Student: Which surface of the target, an Asgard group DUF86 domain-containing protein, does this nanobody cover?

The target is: MIDQQRLARYKAKMQYIINNLDTAEPLTENPNDIEERALYYCLLTAIESTMDLMAMVIKDKGAIPKGDKTNIEFLKSEGLISSDLAEHLKKCNGLRNVLVHQYNGIDKEIVIESYSDVRETLNEVVNIIGGIIDES

The starting nanobody is: ELQLVESGGGLVQAGGSLTVSCAASGDISGMLYLGWSRQAPGKERELVAEIIIDGETNYADTVKGRFTISRDNAKNTLYLQMNSLKPEDTAMYYCAALRPVPGGRPEYHWGQGTQVTVSG

Tutor: It covers a mostly helical patch and neighbouring loops, with both hydrophobic and charged side chains. All structures and binding effects here are computed predictions, not laboratory measurements. Numbering is sequential along each chain and follows no antibody scheme.

Student: Binder E56, in CDR2, only grazes target Y41. Should I expect E to L at position 56 to leave binding intact, or change it?

Tutor: Leave it intact, by prediction, and the parent sequence, our best so far, stays. Leucine finds no lasting partner, and contacts gained and lost elsewhere may cancel out.

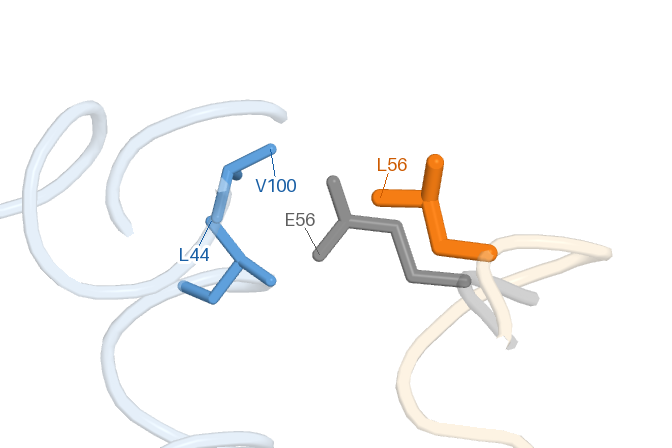
E to L at position 56 near target L44 and V100, with the old side chain overlaid in gray, the new in orange and target residues in blue. In every panel, a dashed line is a polar contact in that particular model; the description keeps to bonds found in a majority of the models.

Student: Binder N58, in CDR2, hydrogen-bonds to target Y41. Does N to L at position 58 tend to improve or spoil binding?

Tutor: It tends to improve predicted binding, so this becomes the parent sequence. Leucine rests against target Y103, while binder R45 gains a salt bridge to target D33 and binder L98 meets target I34. The benefit may come from those distant contacts.

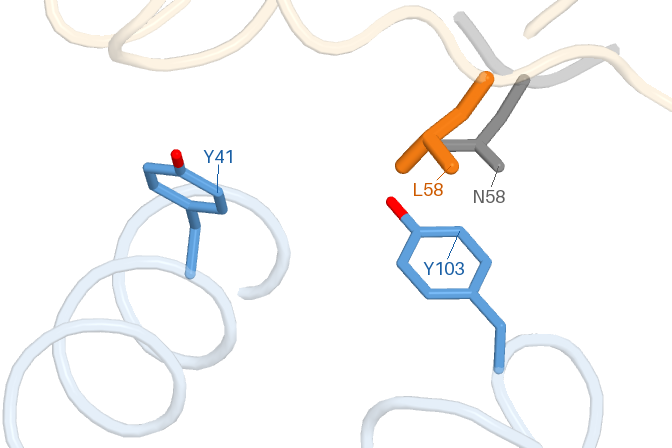
N to L at position 58, with target Y41 and Y103.

Student: With that leucine against target Y103, does L to F at position 58 make a stronger binder?

Tutor: No, it is predicted to bind about as well, so leucine stays. Phenylalanine also lies against target Y103, apparently gaining nothing from its ring.

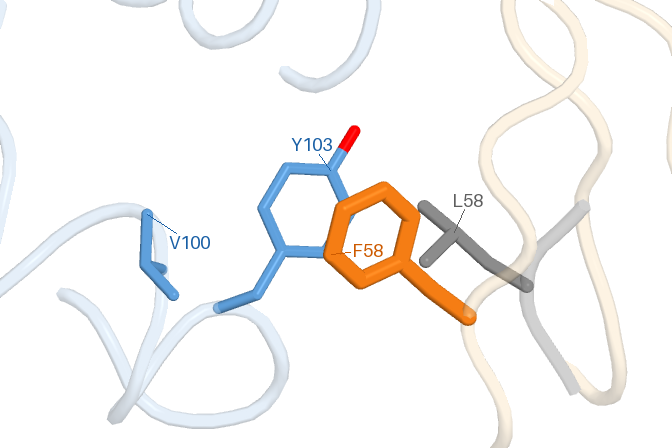
L to F at position 58, with target V100 and Y103.

Student: Binder E56 still just brushes target Y41. Is binding preserved, improved, or reduced following E to G at position 56?

Tutor: Reduced, in the model. Glycine makes no stable contact, and binder W110 leaves target I34. Its flexibility may loosen CDR2.

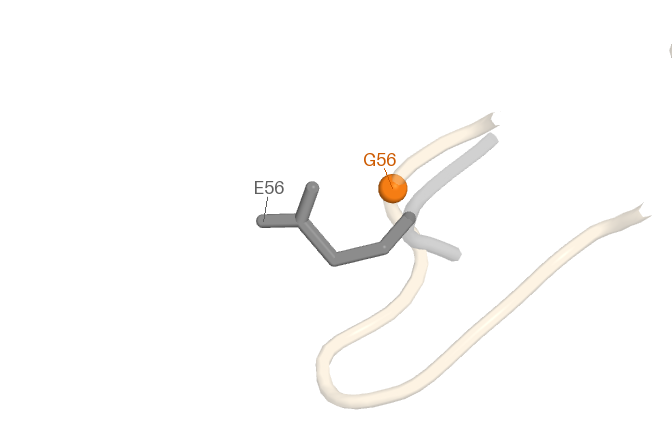
E to G at position 56, overlaid, with no target residue near enough to draw.

Student: Binder R105, in CDR3, lies against target P26, hydrogen-bonds to the backbone of target P26, E29 and N30, and salt-bridges target E35. Should I expect R to Y at position 105 to change binding?

Tutor: Yes, much for the worse, by prediction. No reliable binding position emerges, probably because tyrosine cannot supply arginine's charge and multiple hydrogen-bond donors.

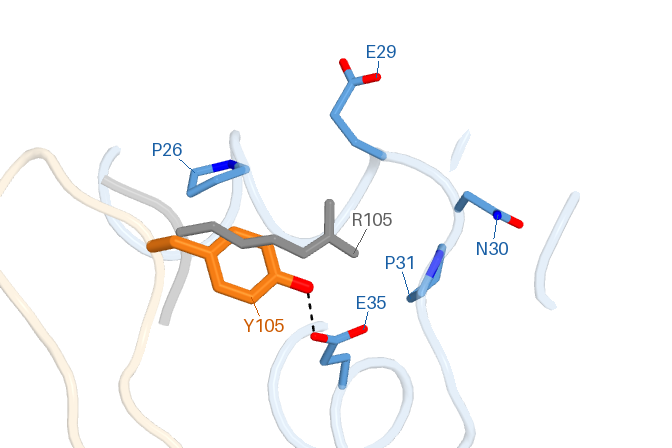
R to Y at position 105, with target P26, E29, N30, P31 and E35.

Student: Binder L98, in CDR3, nestles against target I34 and E35. Does L to H at position 98 improve or spoil binding?

Tutor: It is predicted to spoil it badly. The nanobody's placement becomes uncertain, and a polar ring may fit poorly against the target's hydrophobic I34.

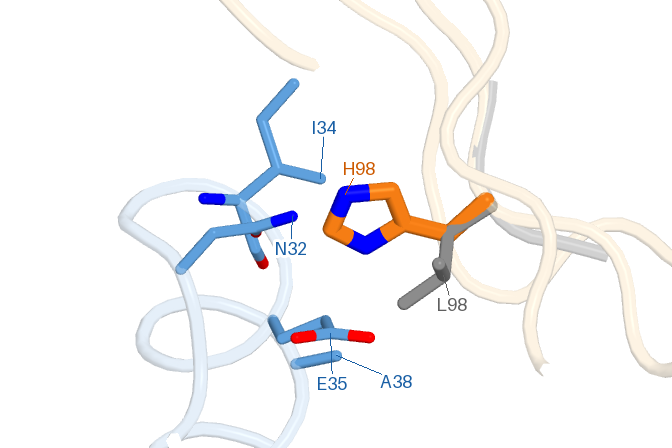
L to H at position 98, laid onto the parent's pose, with target N32, I34, E35 and A38.

Student: Replacing that same leucine beside target I34 and E35, is the design with L to Q at position 98 stronger?

Tutor: No, it is predicted to be far weaker, again without a dependable pose. Glutamine is flexible yet also fares badly, which suggests this spot needs a nonpolar side chain.

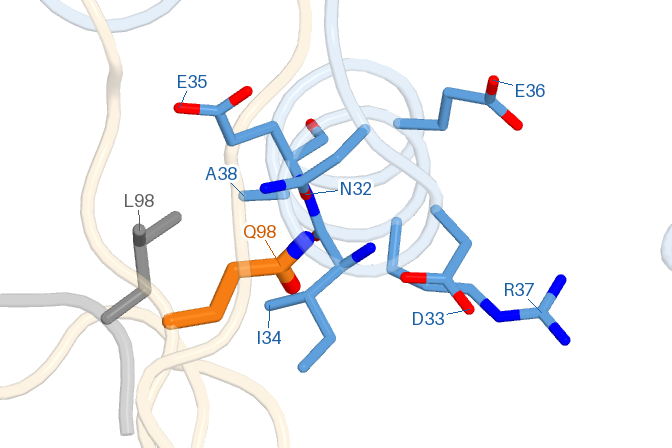
L to Q at position 98, laid onto the parent's pose, with target N32 through A38.

Student: Binder P106, in CDR3, touches target L27. Is binding preserved, improved, or reduced following P to V at position 106?

Tutor: Greatly reduced, by prediction, with no convincing complex. Valine is hydrophobic too, so proline's rigidity probably matters, perhaps by positioning binder R105.

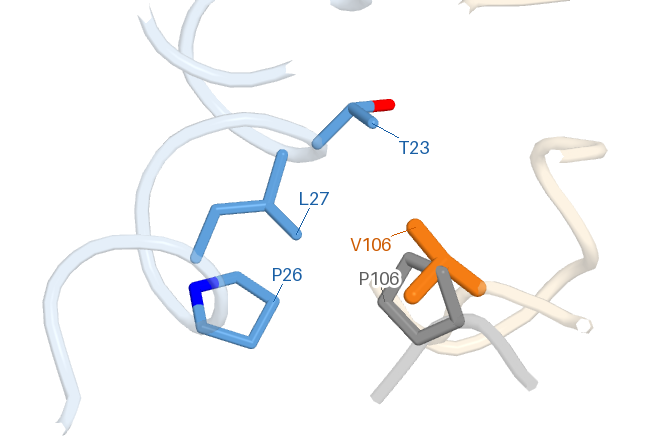
P to V at position 106, with target T23, P26 and L27.

Student: Binder I52, in CDR2, leans on target Y41. Should I expect I to F at position 52 to leave binding intact, or change it?

Tutor: Change it for the better, the model says, and the parent sequence takes this replacement. Phenylalanine reaches both target R37 and Y41, and binder L32, E50 and A96 add packing. A broad ring plausibly suits the flat groups of arginine and tyrosine.

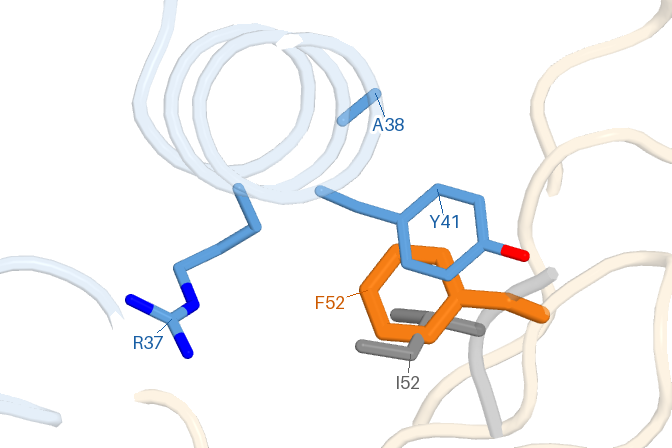
I to F at position 52, with target R37, A38 and Y41.

Student: Binder R105 holds the backbone of target P26 and E29 and pairs with target E35. Does R to E at position 105 improve or spoil binding?

Tutor: It spoils predicted binding severely. Glutamate keeps no lasting contact, and binder D54 loses its hydrogen bond to target Y41. An acid cannot donate to backbone carbonyls and is probably repelled by target E35.

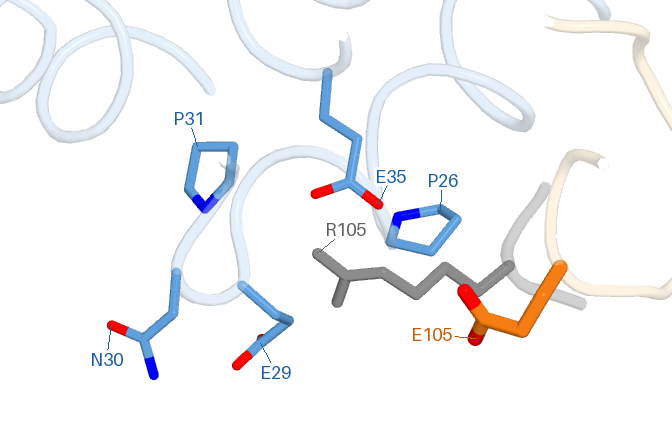
R to E at position 105, with target P26, E29, N30, P31 and E35.

Student: Binder Y59, in CDR2, hardly reaches target Y103. Does Y to M at position 59 give a stronger binder?

Tutor: No, expected binding is about the same, so tyrosine stays. Methionine has no consistent partner, suggesting a peripheral position.

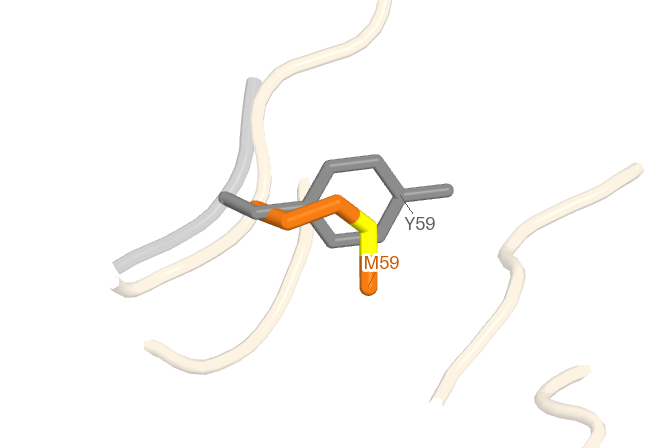
Y to M at position 59, with no target residue near enough to draw.

Student: Binder Y33, in CDR1, lies across target I34 and R37. Is binding preserved, improved, or reduced following Y to M at position 33?

Tutor: Reduced, by prediction. Methionine keeps target I34 but loses R37, and packing by binder E50 and A96 slips. The wider ring seems needed to span both target residues.

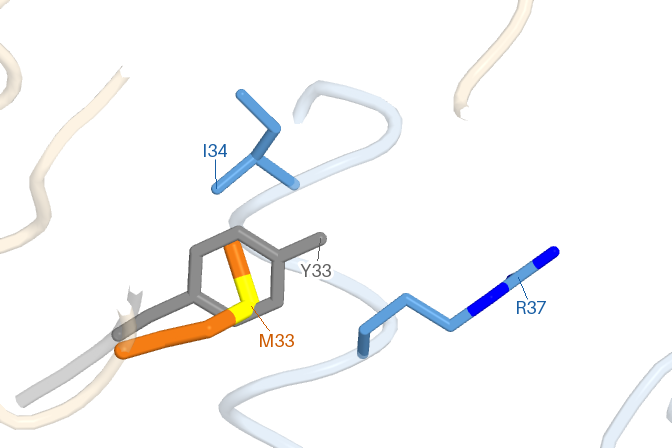
Y to M at position 33, with target I34 and R37.

Student: Binder E50, in CDR2, salt-bridges target R37 and hydrogen-bonds to target Y103, packing against both. Should I expect E to R at position 50 to leave binding intact?

Tutor: No, expect a large change for the worse. The model finds no trustworthy arrangement, probably because a positive charge now faces target R37.

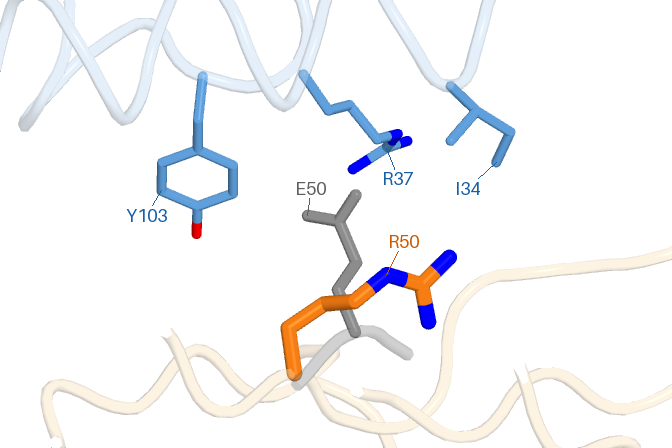
E to R at position 50, with target I34, R37 and Y103.

Student: Binder E56 now has no regular partner on the target. Does E to R at position 56 tend to improve or spoil binding?

Tutor: It greatly improves predicted binding and joins the parent sequence. Arginine lies along target L44 and forms a salt bridge with target E48. Its length and positive charge likely provide what glutamate, leucine and glycine cannot.

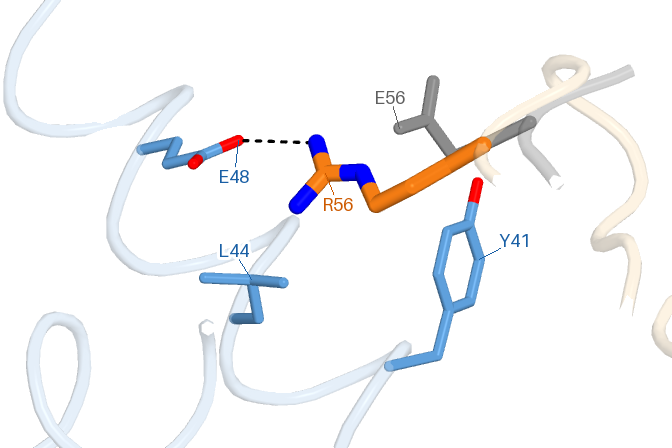
E to R at position 56, with target Y41, L44 and E48.

Student: Binder L58 sits against target Y103. Is the design with L to N at position 58 a stronger binder?

Tutor: Yes, stronger in the model, so asparagine returns to the parent sequence. It too touches target Y103, and the contacts don't explain the reversal. The preference may depend on binder F52 and R56, both absent from the earlier comparison.

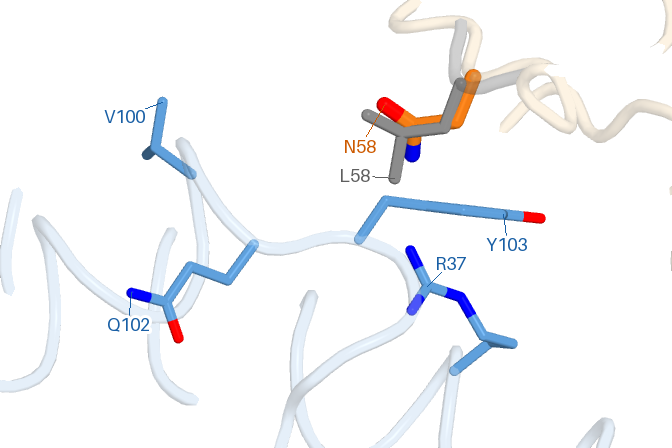
L to N at position 58, with target R37, V100, Q102 and Y103.

Student: Binder Y108, in CDR3, contacts target I34. Is binding preserved, improved, or reduced following Y to T at position 108?

Tutor: Preserved, by prediction, and the parent sequence keeps tyrosine. Threonine still meets target I34 and adds a hydrogen bond to target N32, perhaps offsetting its smaller size.

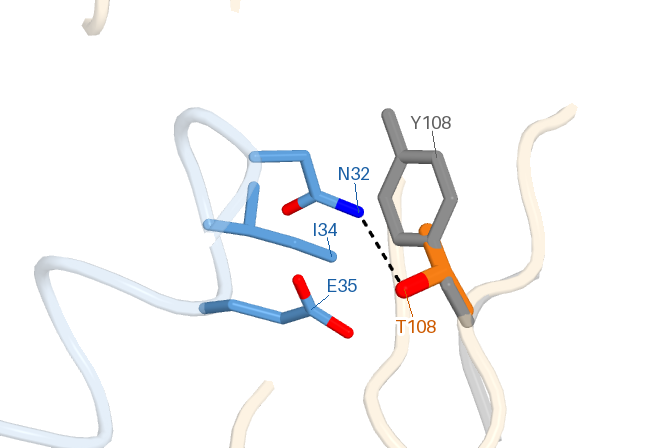
Y to T at position 108, with target N32, I34 and E35.

Student: Which design is best overall?

Tutor: The one combining I to F at position 52 with E to R at position 56. It is predicted to bind far better than the start, with a confidently modelled interface.

Its sequence is: ELQLVESGGGLVQAGGSLTVSCAASGDISGMLYLGWSRQAPGKERELVAEIFIDGRTNYADTVKGRFTISRDNAKNTLYLQMNSLKPEDTAMYYCAALRPVPGGRPEYHWGQGTQVTVSG

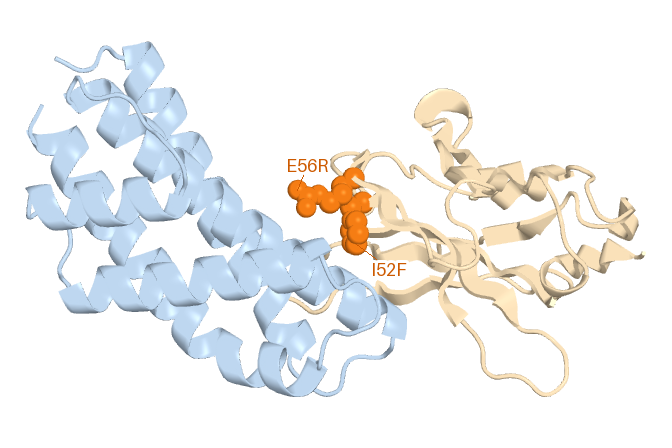
The whole complex, with the target pale blue, the binder pale orange and the changed side chains, F52 and R56, as orange spheres.

Student: What does this target want from a binder?

Tutor: The predictions favor complementary charges: binder R105 against target E35 and the nearby backbone, binder E50 against target R37, and binder R56 against target E48. Among these, they favor aromatic rings at binder positions 33 and 52 to cover target I34, R37 and Y41, a nonpolar binder L98 beside target I34, and a rigid binder P106 at target L27.

Binder positions 59 and 108 look more tolerant, and 58 seems to depend on its neighbours. In the binder, the predictions argue against reversing the charge at 50, losing arginine at 105 or proline at 106, and placing polar residues at 98, methionine at 33 or glycine at 56.